# Substitutions in a minibinder against a Nocardia STAS domain-containing protein

The target was a STAS domain-containing protein from Nocardia.

Target sequence: MSTVSLAHSHIANEMPGRRSRCTPNGNGRRTAGTGSTDCLIIAVTGELDMNGLPAFRTALSVAVDAAPPTVIVDLRHTRFLSVRNAVVLLDAVQRATRRGVGILVPNAPPAVERVLDVTGVRTLVHREPDPSSS

Starting binder sequence: PEERRLMLFTLEMLKEFFRFLRRSGIRLTIEITDGMLRITVEDGDSIVWSPNDNRVVFSWSIFDRFLRARLAA

All structures and binding outcomes described here were computed, and none was measured.

## Trial 1: isoleucine 32 to valine, leucine 37 to valine, arginine 38 to tryptophan

Carrying these substitutions, the binder was predicted to bind about as before, so the starting sequence remained the working design. On the binder's second strand, Val32 kept the backbone hydrogen bonds to target Ala43 and Thr45 and the packing against Ala55 and Phe56, but lost Val44. On the third strand, Val37 still touched target Thr58 and exchanged Ala59 for Ala55, while neither side chain at 38 made lasting contact. Smaller hydrophobic residues appeared tolerable at 32 and 37.

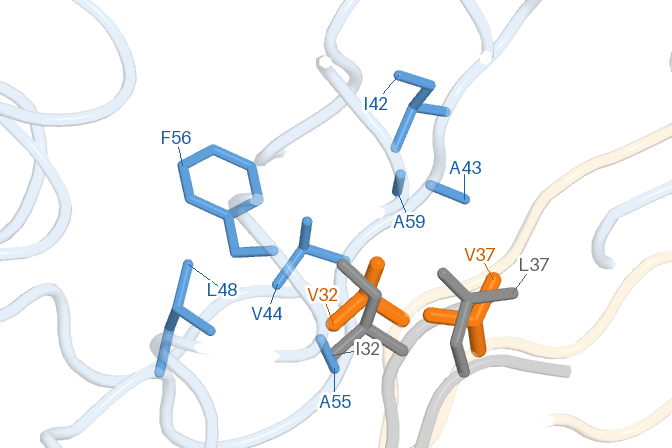
Isoleucine 32 and leucine 37 to valine near target Val44, Ala55, Phe56 and Ala59, with old side chains gray, new ones orange and target residues blue. Only one of the repeated predictions is pictured each time, with dashes for its possible hydrogen bonds; the text goes by what most predictions agree on, which may be fewer bonds.

## Trial 2: leucine 11 to phenylalanine, lysine 15 to tyrosine, arginine 38 to tyrosine

When these substitutions were modeled, the complex was strongly destabilized, and no reliable binding geometry emerged. On the binder's first helix, Leu11 had rested against target Thr58, and Lys15 against Val62 and Asp65. Rigid aromatic rings may have fitted poorly between the two helices.

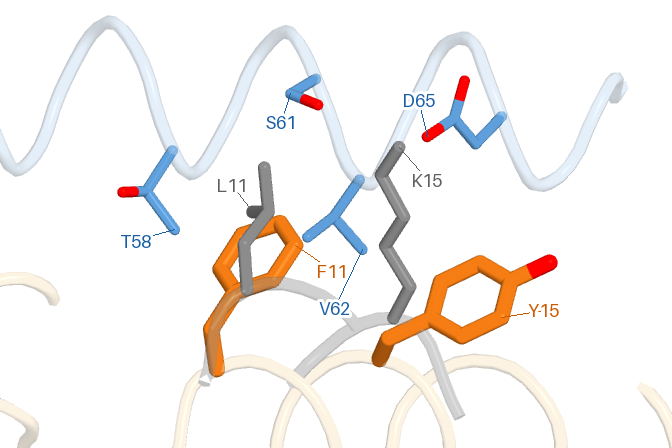
Leucine 11 to phenylalanine and lysine 15 to tyrosine, with target Thr58, Val62 and Asp65.

## Trial 3: leucine 14 to tyrosine, threonine 29 to glutamate, isoleucine 32 to threonine

With these substitutions, predicted affinity fell sharply, and the binder's placement was uncertain. Leu14 in the first helix had contacted target Val62, Thr29 in the second strand had contacted Ile41, and Ile32 had occupied a nonpolar patch around Phe56. Polar groups facing these hydrophobic surfaces probably carried a desolvation cost.

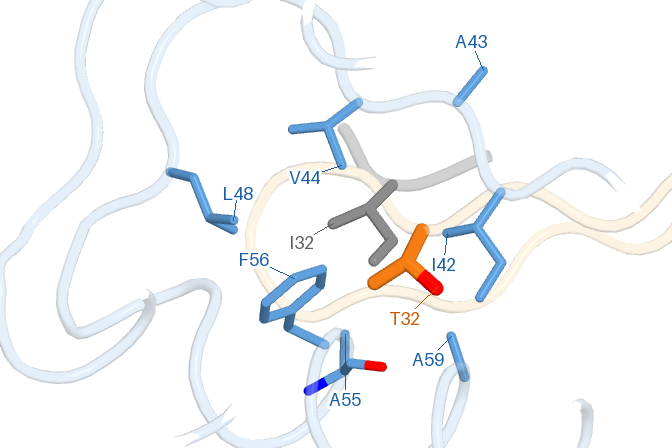
Isoleucine 32 to threonine, overlaid on the earlier pose, with target Val44, Ala55 and Phe56.

## Trial 4: lysine 15 to serine, tryptophan 49 to methionine

Introducing this pair decreased predicted affinity and left the docking in doubt. Serine was probably too short to replace Lys15 against target Val62 and Asp65. Methionine lacked the broad ring that Trp49, on the fourth strand, had laid against target Thr58.

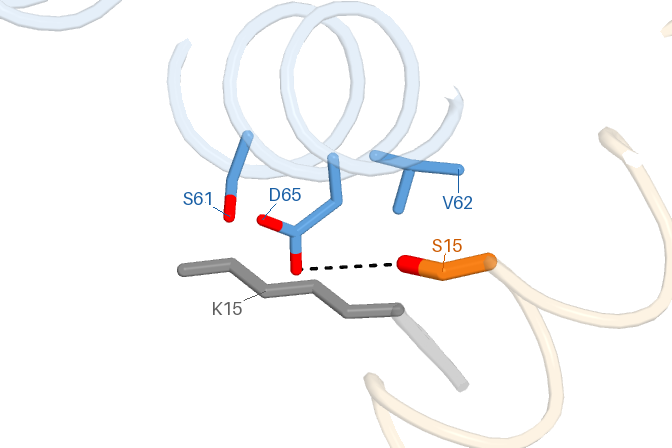
Lysine 15 to serine, with target Ser61, Val62 and Asp65.

## Trial 5: arginine 22 to glutamine, isoleucine 30 to valine, leucine 37 to serine

This variant was predicted to bind far less readily, with no dependable pose. Arg22 in the first helix had formed a salt bridge with target Asp38, which neutral glutamine could not reproduce. Ile30 in the second strand had packed against target Ile42, and Leu37 against Thr58 and Ala59, so shortening both plausibly thinned the hydrophobic center of the interface.

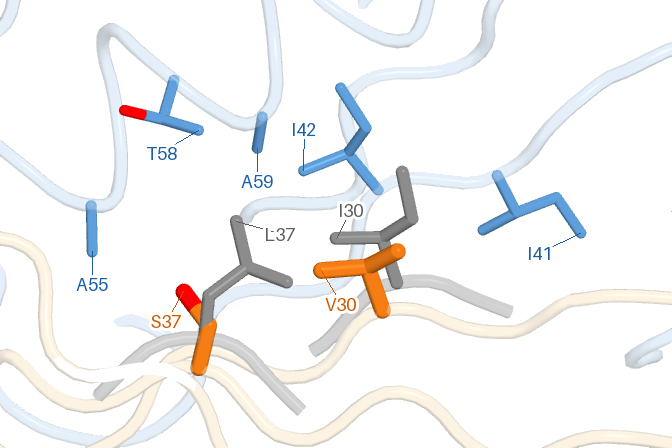
Isoleucine 30 to valine and leucine 37 to serine, overlaid on the earlier pose, with target Ile42, Thr58 and Ala59.

## Trial 6: leucine 14 to methionine, arginine 19 to histidine

When this pair was modeled, the complex was essentially unaffected, and the working design was kept. Met14 only grazed target Val62, and His19, also in the first helix, lost the arginine's salt bridge to Asp65. As the binder shifted, Lys15 left target Val62 and Arg22 lost its bridge to Asp38. These losses did not account for the neutral result, but suggested that neither salt bridge was indispensable.

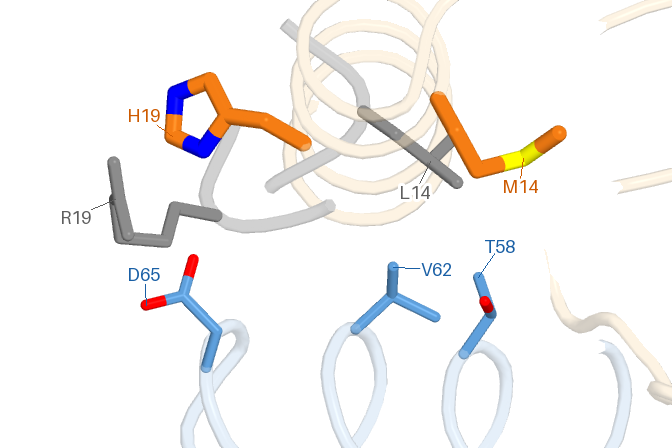
Leucine 14 to methionine and arginine 19 to histidine, with target Val62 and Asp65.

## Trial 7: leucine 11 to glutamate, glycine 35 to asparagine

With these substitutions, predicted affinity rose, and the variant became the working design. Glu11 retained the packing against target Thr58 and added a salt bridge to Arg57. In a binder loop, where glycine had scarcely reached the target, Asn35 packed against Asn51 and Gly52 and hydrogen-bonded to the Gly52 backbone. The pose adjusted, bringing binder Phe18 against target Ala63 and Ala66. Both new side chains found polar partners, so either could have contributed.

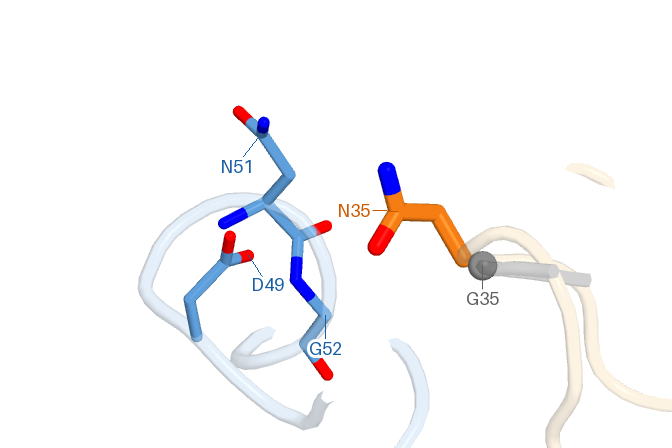
Glycine 35 to asparagine near target Asn51 and Gly52, with the old binder overlaid on the new pose.

## Trial 8: threonine 29 to tyrosine, isoleucine 30 to tryptophan, asparagine 35 to leucine

Introducing these substitutions greatly decreased predicted affinity, and no trustworthy complex was obtained. Thr29 had lightly touched target Ile41, and the Ile30 backbone had paired with Ile41 and Ala43. These large rings may have obstructed that strand pairing, while Leu35 had no amide side chain to offer target Gly52.

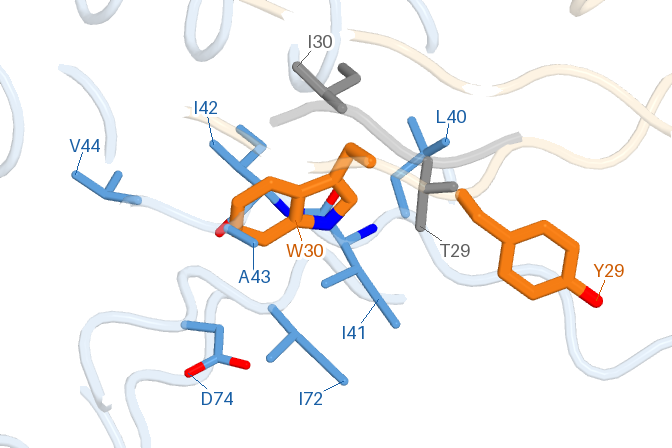
Isoleucine 30 to tryptophan and threonine 29 to tyrosine, overlaid on the earlier pose, with target Ile41, Ile42 and Ala43.

## Trial 9: lysine 15 to histidine, leucine 37 to serine

The binder was now predicted to bind less readily. His15 preserved the lysine's contacts with target Ser61 and Val62 and added a hydrogen bond to Asp65. Ser37, however, merely brushed target Ala55, where leucine had covered Ala55, Thr58 and Ala59. In the altered pose, Glu11 also left target Thr58, and Phe18 left Ala63 and Ala66. The lost packing probably outweighed the added contacts.

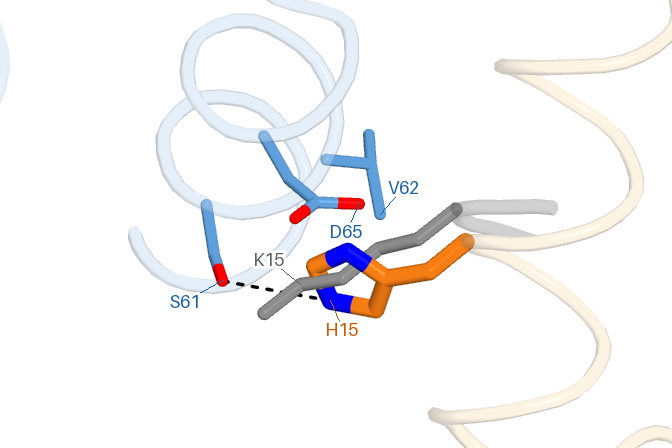
Lysine 15 to histidine near target Ser61, Val62 and Asp65, with the old binder overlaid on the new pose.

## Trial 10: arginine 5 to tyrosine, arginine 22 to tryptophan, isoleucine 30 to asparagine

When these substitutions were modeled, the complex was severely destabilized and its arrangement was unresolved. Arg5, on the first strand, had made no persistent contact, whereas Arg22 had lain against target Ala66 and Ile30 against Ile42. A bulky ring at 22 or a polar amide at the hydrophobic position 30 could have been responsible.

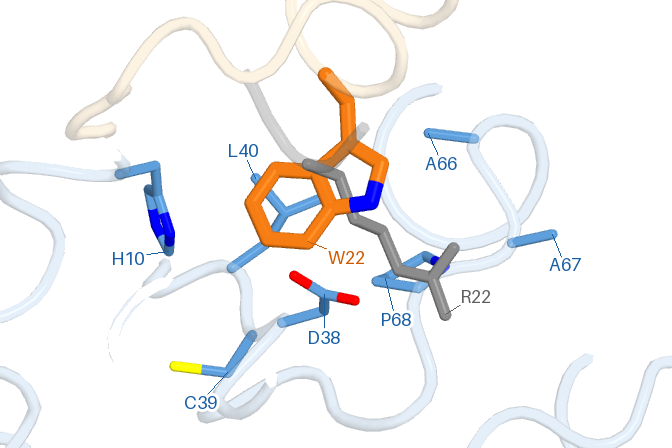
Arginine 22 to tryptophan, with target Asp38, Ala66 and Pro68.

## Trial 11: lysine 15 to threonine, phenylalanine 18 to arginine, aspartate 43 to glutamate

With these substitutions, predicted affinity fell. Thr15 lost the lysine's contacts with target Ser61 and Val62. Arg18 in the first helix formed a salt bridge with target Asp65 but gave up Leu40, Ala63 and Ala66, and binder loop position 43 stayed clear of the target. The accompanying shift broke the backbone bond between Ile30 and target Ile41 and put Arg22 near the like-charged target Arg99, which may have offset the new bridge.

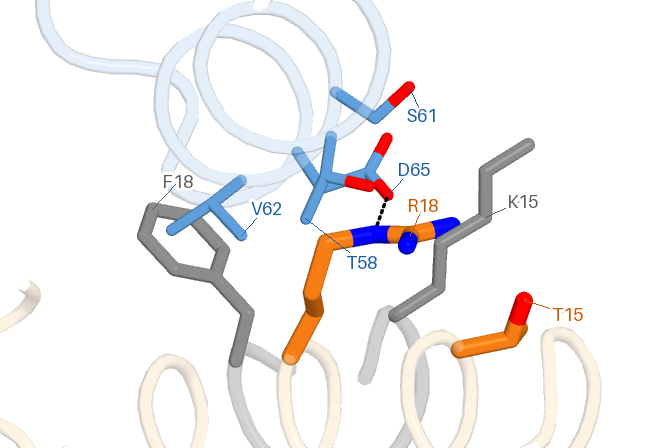
Phenylalanine 18 to arginine and lysine 15 to threonine near target Ser61, Val62 and Asp65, with the old binder overlaid on the new pose.

## Trial 12: phenylalanine 18 to alanine, isoleucine 32 to valine

Introducing this pair increased predicted affinity, and both were carried forward. Ala18 only skimmed target Val62 and Ala66, where phenylalanine had packed broadly, and Val32 again lost Val44 while keeping its strand pairing. In the new pose, Glu11 hydrogen-bonded to target Ser61 and Lys15 packed against Ser61 and Asp65, although Asn35 lost its bond to Gly52. Removing the ring may have let the helix seat better, but that effect was not isolated.

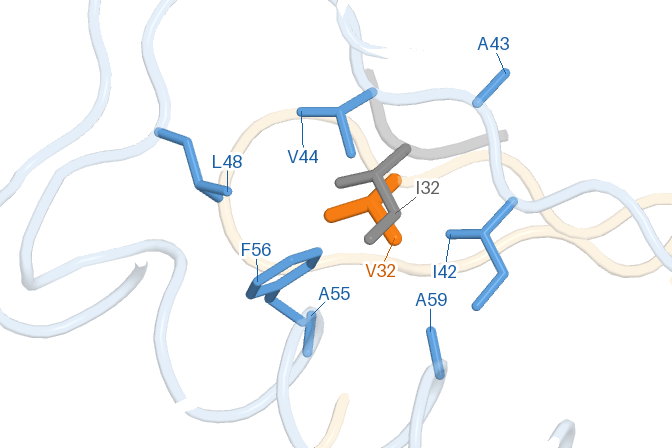
Isoleucine 32 to valine, with target Val44, Ala55 and Phe56.

## Trial 13: leucine 14 to tyrosine, arginine 22 to glutamate

This variant was predicted to bind much less readily and could not be placed with confidence. Arg22 had regained its bridge to target Asp38 in the working design and lay along Ala66, Ala67 and Pro68, so glutamate risked charge repulsion. Leu14 had only brushed target Thr58 and Val62, but tyrosine may have been too bulky there.

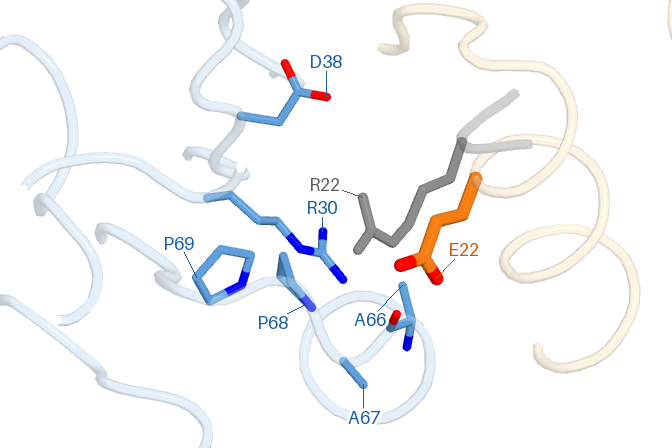
Arginine 22 to glutamate, with target Asp38, Ala66, Ala67 and Pro68.

## Trial 14: arginine 22 to glutamate, isoleucine 30 to leucine, glutamate 31 to leucine

When these substitutions were modeled, the complex was destabilized. Glu22 hydrogen-bonded to target Thr37 and still touched Pro68, but lost Asp38, Ala66 and Ala67. Leu30 reproduced the isoleucine's contacts, and its strand neighbor Leu31 packed more fully against target Ala43 than glutamate had. The charge reversal was the likeliest cause, although Leu37 also slipped off target Thr58.

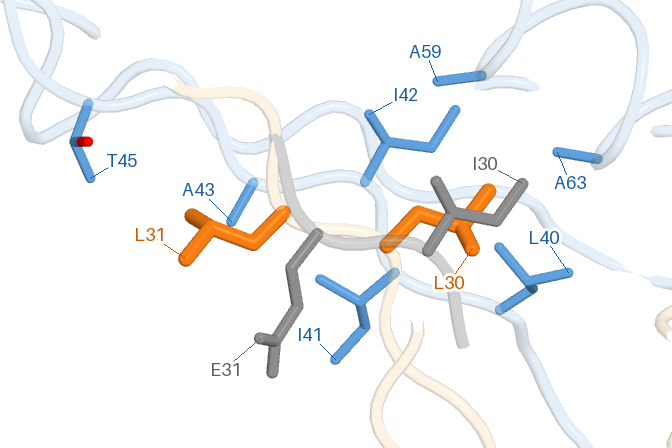
Isoleucine 30 and glutamate 31 to leucine, with target Leu40, Ile42, Ala43 and Ala59.

## Trial 15: leucine 28 to glycine, isoleucine 30 to phenylalanine

With this pair, predicted affinity fell. Gly28 gave up most of the leucine's packing against target Leu40, and glycine's flexibility may have loosened the second strand. Phe30 kept the isoleucine's contacts and also reached target Ala63, but the binder moved and Leu37 again lost Thr58.

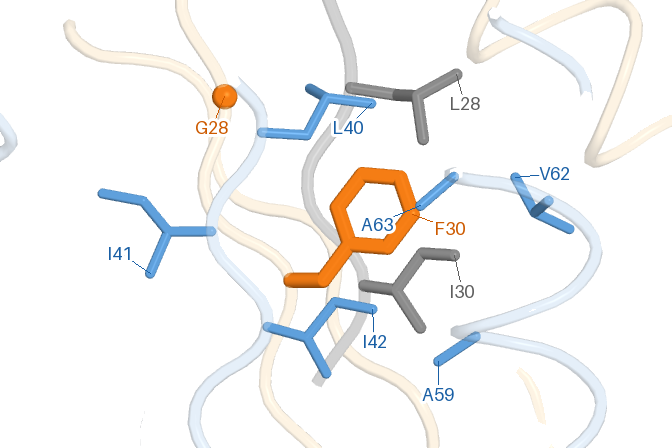
Isoleucine 30 to phenylalanine and leucine 28 to glycine, with target Leu40, Ile42 and Ala63.

## Trial 16: leucine 28 to phenylalanine, methionine 36 to leucine, phenylalanine 63 to isoleucine

Introducing these substitutions increased predicted affinity, giving a new working design. Phe28 packed against target Leu40 as leucine had, perhaps covering it better. Position 36 on the third strand still only grazed target Ala55, and position 63 in the second helix remained out of contact. Asn35 exchanged a bond to the target Ala55 backbone for one to Gly52, while Thr29 and Ile30 lost packing against Ile41 and Val62, respectively. The contacts did not clearly explain the gain.

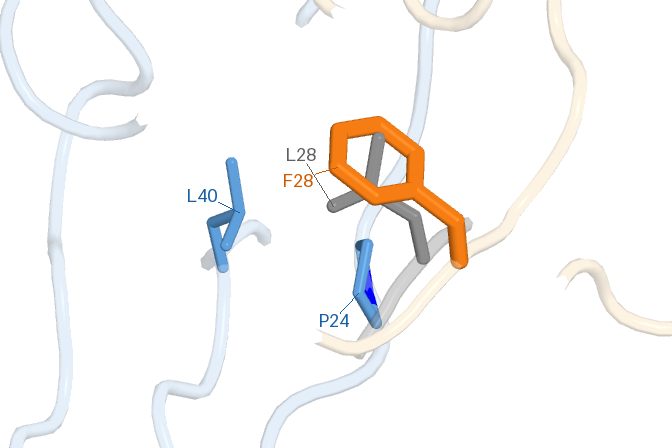
Leucine 28 to phenylalanine, with target Pro24 and Leu40.

## Trial 17: leucine 8 to proline, threonine 29 to isoleucine, serine 61 to glycine

The binder was now predicted to bind more readily, and all three substitutions were retained. Ile29 packed against target Ile41, which threonine had hardly touched. Isoleucine kept the β-branching that suits a strand while replacing a hydroxyl with hydrocarbon, a plausible source of the gain. Binder positions 8, in the first strand, and 61, in a loop, made no steady contact before or after, though indirect effects remained possible.

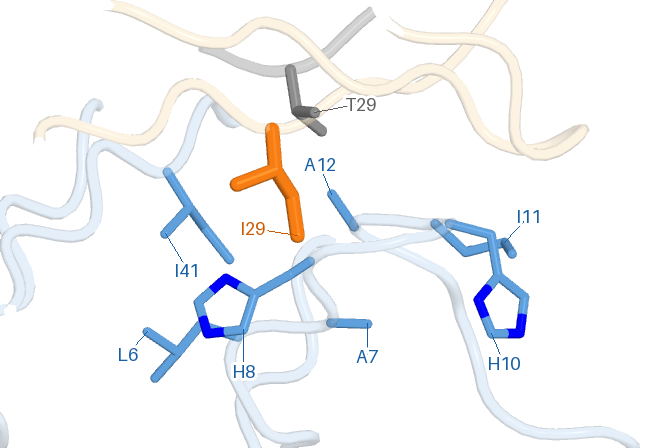
Threonine 29 to isoleucine, with target His10, Ile11 and Ile41.

## Final design and preferences of the target

The best design combined the substitutions from trials 7, 12, 16 and 17. It was predicted to bind far better than the starting binder, through a confidently modeled interface.

Final binder sequence: PEERRLMPFTEEMLKEFARFLRRSGIRFIIEVTDNLLRITVEDGDSIVWSPNDNRVVFSWGIIDRFLRARLAA

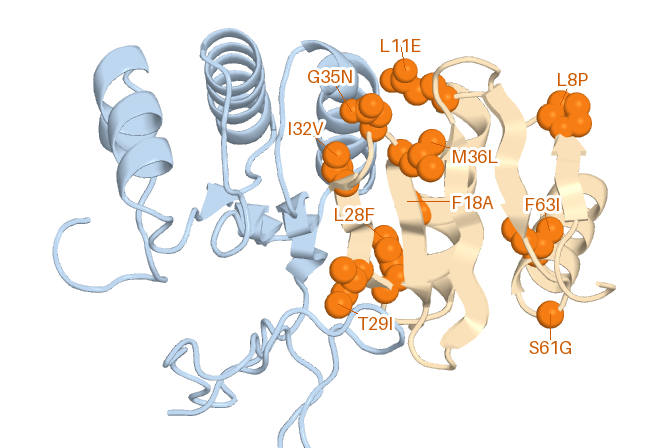
The final complex, with the target pale blue, the binder pale orange and substituted side chains as orange spheres.

The predictions favored a binder strand paired, through the backbones of residues 30 and 32, with target Ile41, Ala43 and Thr45. Its side chains were best hydrophobic: Phe28 against target Leu40, Ile29 against Ile41, Ile30 against Ile42, Ala59 and Ala63, and Val32 against Ala55 and Phe56. Binder Leu37, Trp49 and Pro51 extended this packing along the target helix around Ala55 and Thr58.

Elsewhere, the predictions favored polar side chains long enough to both pack and bond: Glu11 at target Thr58 and Ser61, Lys15 at Ser61, Val62 and Asp65, Arg22 at Asp38 and Ala66, and Asn35 at Gly52. A small residue sufficed at binder position 18.

Because substitutions were tested in groups, the warnings rested on association. The predictions disfavored variants that replaced binder Lys15, Arg22 or Ile30, placed tyrosine at 14, shortened 28 to glycine or 37 to serine, or added polarity to the strand's hydrophobic positions.